# Swapping side chains on a minibinder for a PilZ domain protein

The target is a PilZ domain-containing protein from Acidobacteriota.

Target sequence: MEPSGKERRLKPRFGASLPCRVALAEGERDILFPGERLDCRTRDLSESGVGLVAHTIYLGYTCIVDEGRALLVTLELPAGAVEMEATPAHYLRLDSGVGEASYLIGLRIASMPDEHRALYAAQLDALSKSEQG

Starting minibinder: PPPGRRRISVEEAESIIERGRAEGLSVEVEPLEPISEQVMLYRVTVDGRVYEVHQPKKTRDLLSAWEVQ

Predicted structure:
């Protein structure tokens, strides 16, 4: 018997190229190489995650895609900036025939203040409507 | 007397580095030959005074520190 009552539980991803900044979460900062941030752009957003395109997987000497890394991400939504804690889920080096390498970094959202989550959810809703139109 | 290394606490080294940056002093960090596959050795120069520190590659918290005399 197919469970016909089960709604789609997929977390749709929406294409969006938005300014984004990545830093180490407070407990992760490097005394020798502190305060560095990675300026990049998103590639896609979902309820549970953010896809980033970045030119590096390092902040100084710290690899940001290592298992268990805690990251602070600031995302510039049209309605305002939101901050979140995130962890790396996966990454992929993108092909570059001539230029420098780039990386698609998949982040899982770990936490977000309620006010920011409301802005983020509204942005996802706006993106889903835009894809319909 | 010949130059040497005086052991300092990690807390002292961190305070020196943090204060140097807060005061706008030069803080230079140079990697030296690693201690091991897991632990880096760095020379840190704060306003001309030289220190050496051991730092794990992954956790980044200093393990030990010295003032280079």
């Amino acid at each position: 018997m197919e469970p016909s009552g089960k709604e789609r539980r997929l977390k749709p991803r929406f294409g969006a190229s938005l300014p984004c900044r990545v830093a180490l979460a407070e407990g992760e900062r490097d005394i020798l190489f502190p305060g560095e941030r990675l300026d990049c752009r998103t590639r896609d957003l979902s309820e549970s995650g953010v896809g980033l395109v970045a030119h590096t997987i390092y902040l100084g000497y710290t690899c940001i895609v290592d298992e268990g890394r805690a990251l602070l991400v600031t995302l510039e939504l049209p309605a305002g900036a939101v901050e979140m804690e995130a962890t790396p889920a996966h990454y992929l080096r993108l092909d570059s025939g001539v230029g420098e390498a780039s990386y698609l970094i998949g982040l899982r959202i770990a936490s977000m203040p309620d006010e920011h989550r409301a802005l983020y959810a509204a942005q996802l809703d706006a993106l889903s409507k835009s894809e319909q139109g | 007397p010949p130059p040497g290394r005086r052991r300092i606490s990690v807390e002292e080294a961190e305070s020196i580095i943090e204060r140097g940056r807060a005061e706008g002093l030069s803080v230079e960090v140079e990697p030296l030959e690693p201690i091991s596959e897991q632990v880096m050795l760095y020379r840190v120069t704060v306003d001309g005074r030289v220190y050496e520190v051991h730092q794990p590659k992954k956790t980044r918290d200093l393990l030990s520190a010295w003032e280079v005399q």

Every structure and every effect on binding described here comes from a model's prediction of the interface, and none is measured.

## 1. What does R21K+V29L+P31L do?

The binder's R21, in the first helix, hydrogen-bonds to the backbone of target I31 and L32 and rests against P34. On the binder's second strand, V29 touches target L32 and F33, while P31 has no steady partner.

The design ranks far lower than the start, and the model cannot place it reliably. Lysine may be unable to reproduce arginine's hydrogen bonds, though the other swaps could also matter.

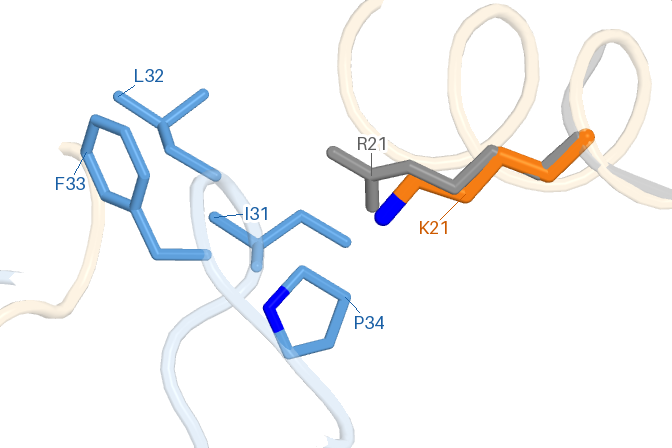
R21K beside target I31, L32, F33 and P34, with the old side chain in gray, the new one in orange and the target in blue. The close-ups each come from a single predicted structure, whose polar contacts are dashed; the text goes by what most predictions agree on, which may be fewer bonds.

## 2. How does Y42F+Q55P fare?

Binder Y42, on the third strand, lies against target L32 and F33. Its neighbor on the fourth strand, Q55, touches L32 and hydrogen-bonds to target D30.

Predicted binding is reduced, with no clear binding mode. Proline cannot keep the bond to D30, which is one possible cost.

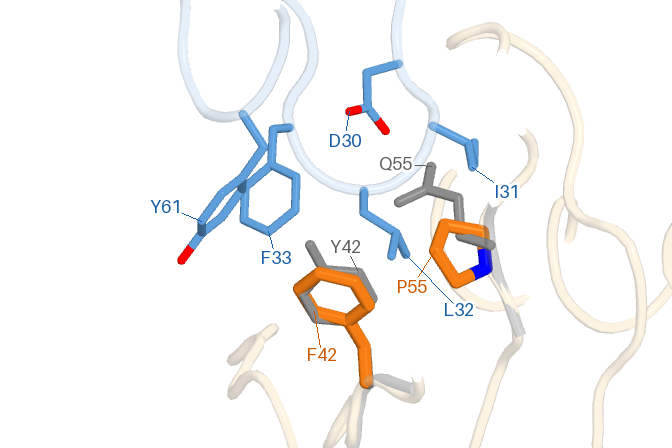
Y42F+Q55P near target D30, L32, F33 and Y61.

## 3. What about E14D+Y42F+Q55M?

Here the same two strand positions change, along with the binder's helix residue E14, which leans on target I31.

This design also comes out behind the start in the prediction, and its placement is uncertain. The shorter aspartate may fall short of I31, and methionine gives up glutamine's hydrogen bond.

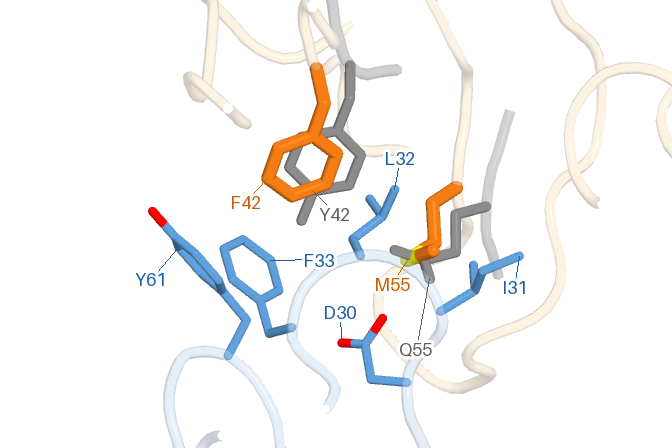
Y42F+Q55M near target D30, L32, F33 and Y61.

## 4. Does P34D+P56D make a difference?

Neither of these binder prolines, P34 on the second strand or P56 in a loop, touches the target consistently.

The design ranks higher and becomes the current lead, so both swaps carry forward. The aspartates make no steady contacts either, leaving the gain unexplained. A change in backbone freedom or overall charge might be responsible.

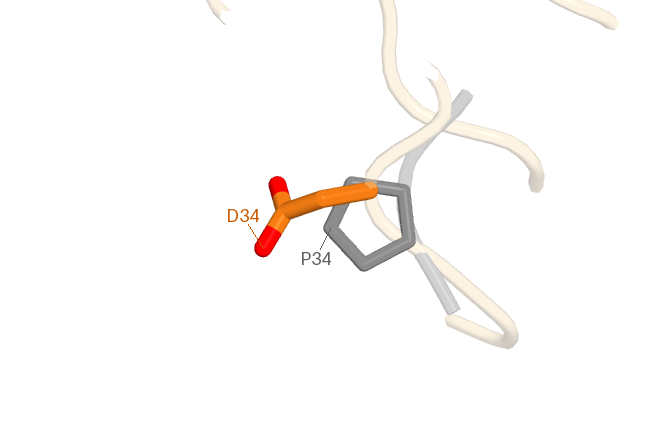
P34D, with no target residue close enough to draw.

## 5. Where does E14Y+E37D+Q55P land?

Binder E14 touches target I31, and Q55 reaches target D30 and L32. The binder's E37 sits in a loop without a regular partner.

It lands far behind the current lead in the prediction. The model settles on no arrangement, so there are no new contacts to show which swap is costly.

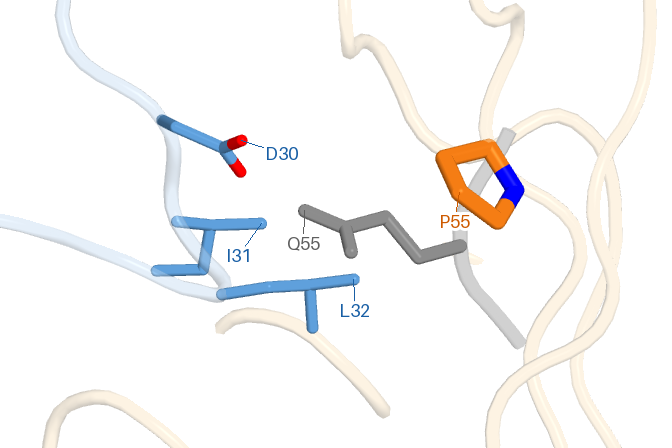
Q55P beside target D30, I31 and L32.

## 6. What comes of R21N+L62K?

Binder R21 holds the backbone of target I31 and L32, while the loop residue L62 presses against the same pair.

By the model, this design is much less likely to bind, and no dependable complex emerges. Asparagine is probably too short to stand in for arginine, and lysine brings a charge to an oily surface.

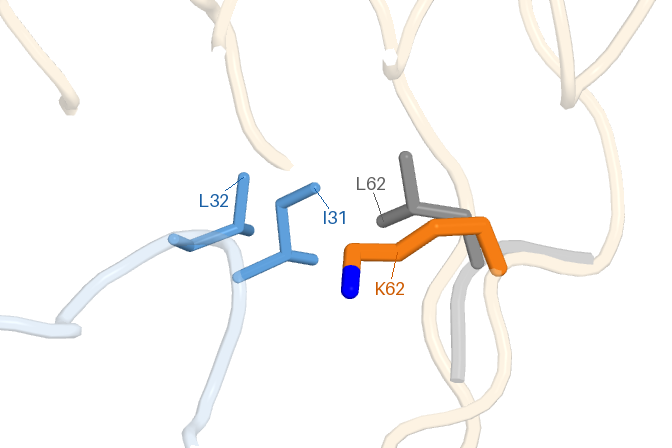
L62K next to target I31 and L32.

## 7. How does V53K+R60Y compare?

The binder's V53, on the fourth strand, touches target L32. Its loop residue R60 forms a salt bridge with target D30 and lies against Y61.

Predicted affinity is far lower, and the binder's position is unresolved. Tyrosine cannot form the salt bridge, and lysine is likely a poor neighbor for L32.

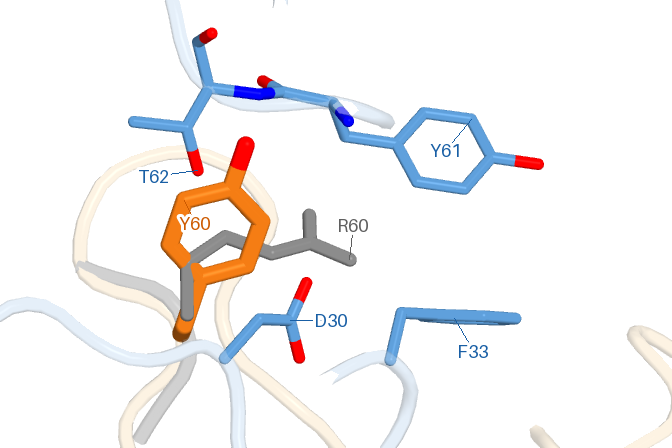
R60Y among target D30, F33, Y61 and T62.

## 8. What happens with I17M+V29L?

Binder I17, in the first helix, only grazes target I31 and L32, while V29 sits against target L32 and F33.

The design ranks far below the current lead, without a trustworthy docked structure. Both swaps stay hydrophobic, so shape may be the issue: each replaces a side chain that branches close to the backbone with one that reaches farther.

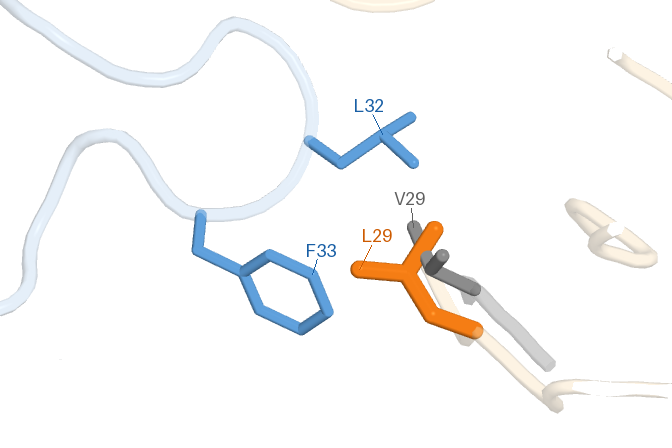
V29L against target L32 and F33.

## 9. And with V29I+Y42M?

Binder V29 and Y42, on different strands, both contact target L32 and F33.

Predicted binding is reduced. Both new side chains still reach L32 and F33, and binder P31 picks up target Y61, but binder V53 loses L32. This suggests that the packing around L32 is sensitive to side-chain shape.

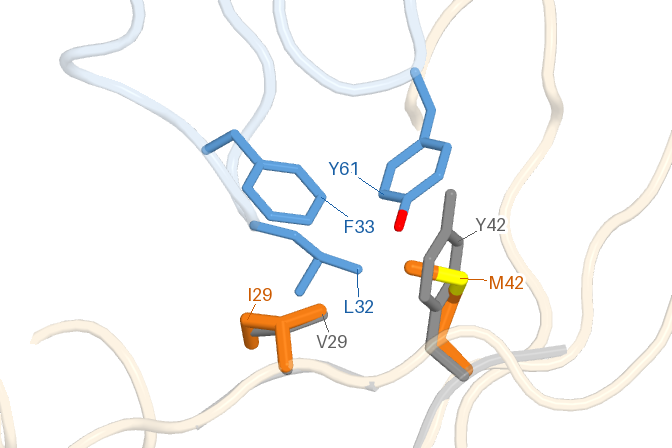
V29I+Y42M with target L32, F33 and Y61.

## 10. What does E14Y+Y42F+Q55P bring?

In the current lead, binder E14 touches target I31, Y42 covers target L32 and F33, and Q55 contacts target L32 and D30.

The design ranks far higher and takes over as the current lead, keeping all three swaps. Y14 rests on I31. F42 and P55 retain their hydrophobic partners, and both now reach target Y61, as do binder M40 and K57. K57 also gains a backbone hydrogen bond with target T62. The cluster around Y61 seems to outweigh losing both the Q55 bond to D30 and binder L62's contact with L32.

No single swap can take the credit. Y42F+Q55P ranks lower in design 2, which lacks Y14 and the two aspartates, and so does E14Y+Q55P in design 5, alongside E37D. The benefit appears to depend on the combination.

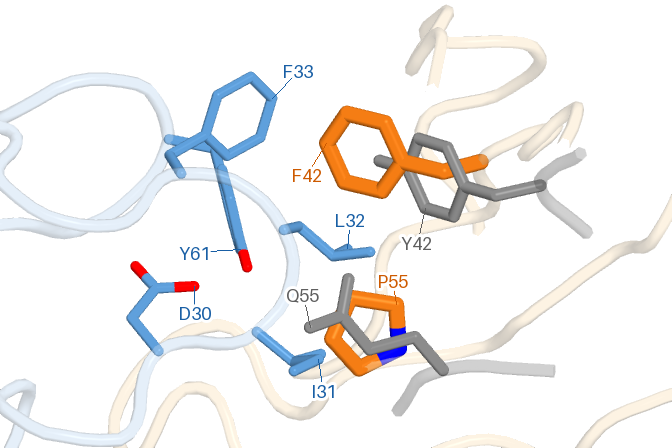
Y42F+Q55P with target D30, I31, L32, F33 and Y61.

## 11. How does the model treat Y14W+L62K?

Binder Y14 and L62 both lie against target I31.

Predicted affinity falls sharply, and the model cannot dock the design with any certainty. Tryptophan may be too bulky, but L62K also appears in design 6, so a charge beside I31 is a recurring suspect.

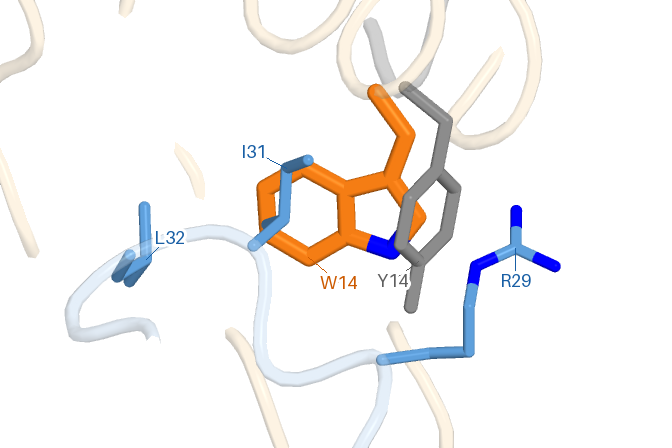
Y14W near target R29, I31 and L32.

## 12. What is the effect of Y14F+R21A?

The binder's Y14 touches target I31, and its R21 bonds to the backbone of I31 and L32.

This design comes out far behind in the prediction, with no settled position on the target. Phenylalanine preserves the ring, whereas alanine removes the hydrogen bonds, making R21A the likelier cause.

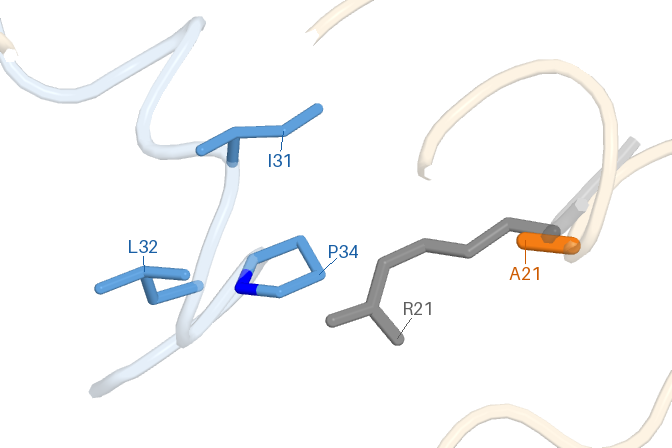
R21A beside target I31, L32 and P34.

## 13. Where does R21M+D56M rank?

Besides its backbone bonds, binder R21 leans on target P34. The binder's loop residue D56 just brushes target Y61.

It ranks much lower. The binder adopts a different pose, with M21 against target F33 and M56 making no lasting contact. Methionine is long but cannot donate arginine's hydrogen bonds, which may be what fixes the binder's orientation.

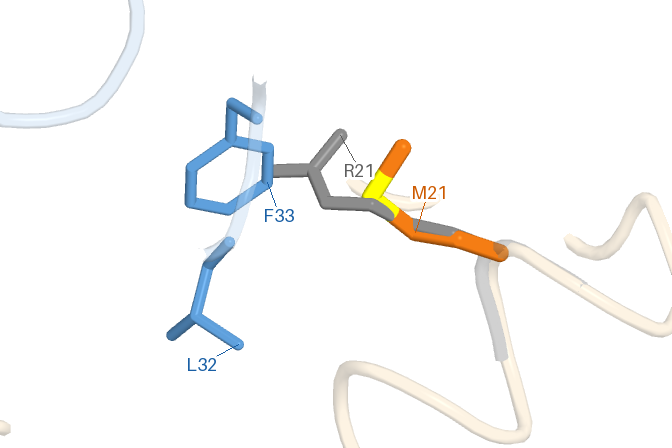
R21M with target L32 and F33.

## 14. What does E18F+R21K+R60M change?

Binder E18 touches target I31, near R21's backbone bonds. In the current lead, binder R60 forms salt bridges with target D30 and E36, hydrogen-bonds to T62 and the backbone of L59, and contacts L24 and Y61.

Predicted binding is greatly reduced, and no reliable pose remains. Methionine cannot supply R60's polar network, although altering R21 at the same time blurs the cause.

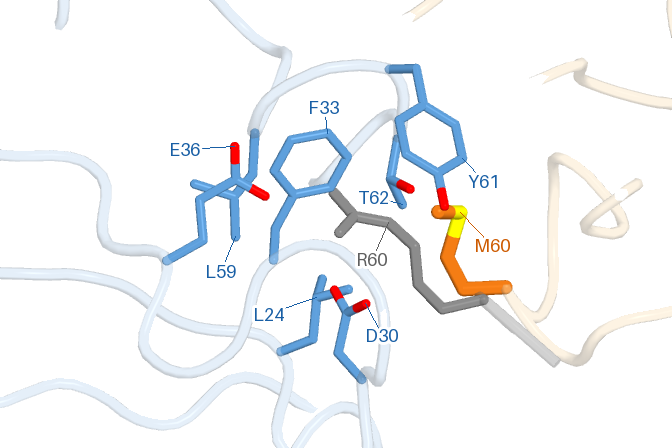
R60M among target L24, D30, F33, E36, L59, Y61 and T62.

## 15. How does F42V+K57F turn out?

Binder F42 spans target L32, F33 and Y61. The binder's K57 lies along Y61 and makes a backbone hydrogen bond with target T62.

The model finds this design far less likely to bind and leaves its placement in doubt. Valine is probably too small to span that patch, and a rigid ring at 57 may fit less well than flexible lysine.

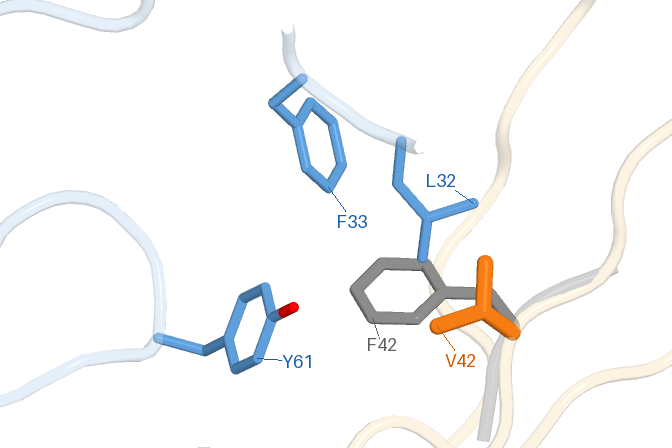
F42V facing target L32, F33 and Y61.

## 16. What follows from P55V+K57F+R60F?

Binder P55 touches target L32 and Y61, K57 meets target Y61 and T62, and R60 pairs with the target's acidic D30 and E36.

The design falls far behind in the prediction, with no convincing complex. The swaps remove positive charge that faces an acidic patch, and losing proline may also loosen this stretch of backbone.

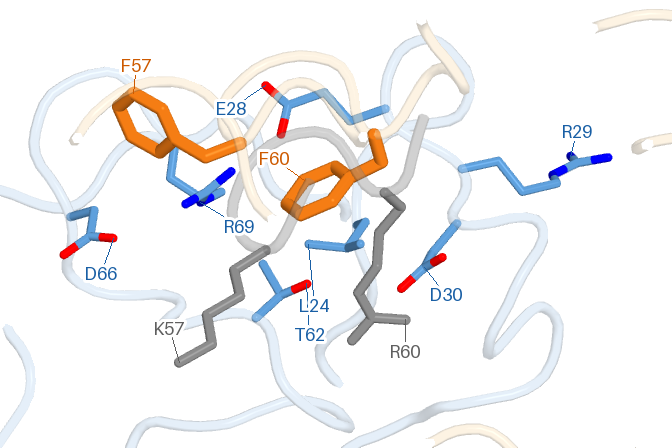
K57F+R60F near target L24, D30, T62 and R69.

## 17. How about I17P+V29A+D56S?

Binder I17 now rests on target I31, V29 contacts target L32 and F33, and D56 skims target Y61.

Predicted affinity is much lower, and the binding mode is unclear. Proline likely disrupts the helix, while alanine may leave a gap beside L32 and F33.

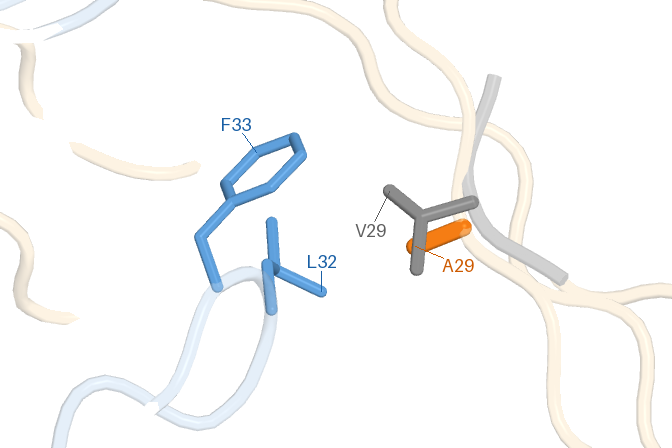
V29A opposite target L32 and F33.

## 18. What does E18K+S26D do?

Binder E18 leans on target I31, and S26 sits in a binder loop with no steady partner.

Predicted binding is about the same, so the current lead stays. K18 still touches I31, and D26 finds no regular contact. Position 18 probably packs through the carbon stem that glutamate and lysine share, whatever the charge at its tip.

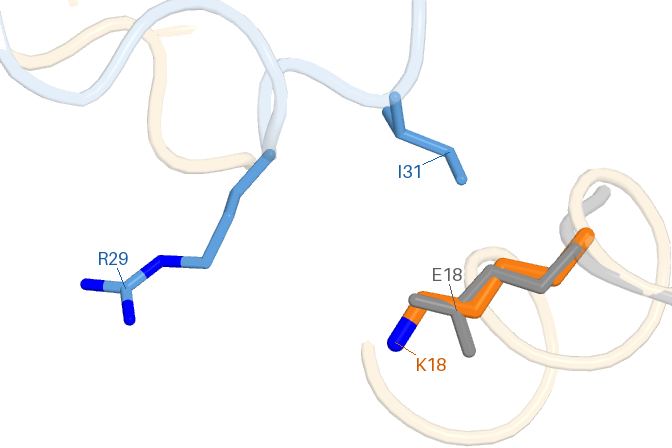
E18K near target R29 and I31.

## What does this target want from a binder?

The best design overall is design 10, which carries E14Y+P34D+Y42F+Q55P+P56D. It ranks far higher than the start, and its interface is predicted with confidence.

Final sequence: PPPGRRRISVEEAYSIIERGRAEGLSVEVEPLEDISEQVMLFRVTVDGRVYEVHPDKKTRDLLSAWEVQ

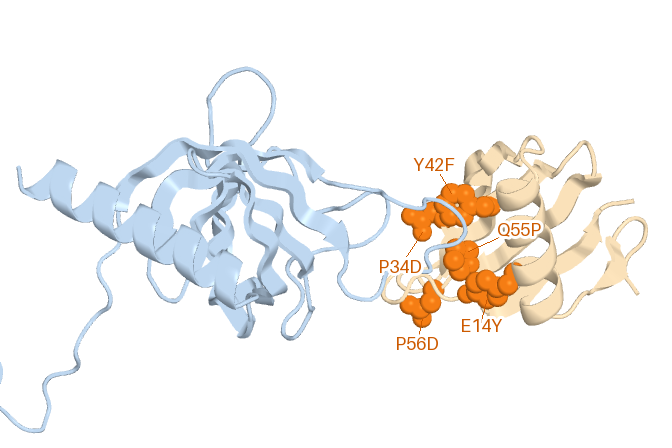
The final complex, with the target in pale blue, the binder in pale orange and the side chains that differ from the start as orange spheres.

The predictions favor close hydrophobic packing on the target's loop residues I31, L32, F33 and Y61. Binder Y14, I17, L62 and the stem of residue 18 cover I31. Compact V29 and V53 meet L32, while the F42 ring and P55 link L32 to Y61, which M40 and K57 also flank. Backbone hydrogen bonds from binder K57 and K58 to target T62 and R69 extend the interface.

They also favor arginine at binder positions 21 and 60, one for the exposed backbone of target I31 and L32, the other for acidic D30 and E36. Every design that replaces either ranks far lower, though always with other swaps present. The aspartates at 34 and 56 help as a pair, for reasons the contacts do not reveal.

The model's results argue against lysine at 53 or 62, resizing V29, shrinking F42, a ring at 57 and proline in the first helix. Position 18 appears to accept either charge. Swaps at 14, 42 and 55 are best judged together, since their predicted value depends on what accompanies them.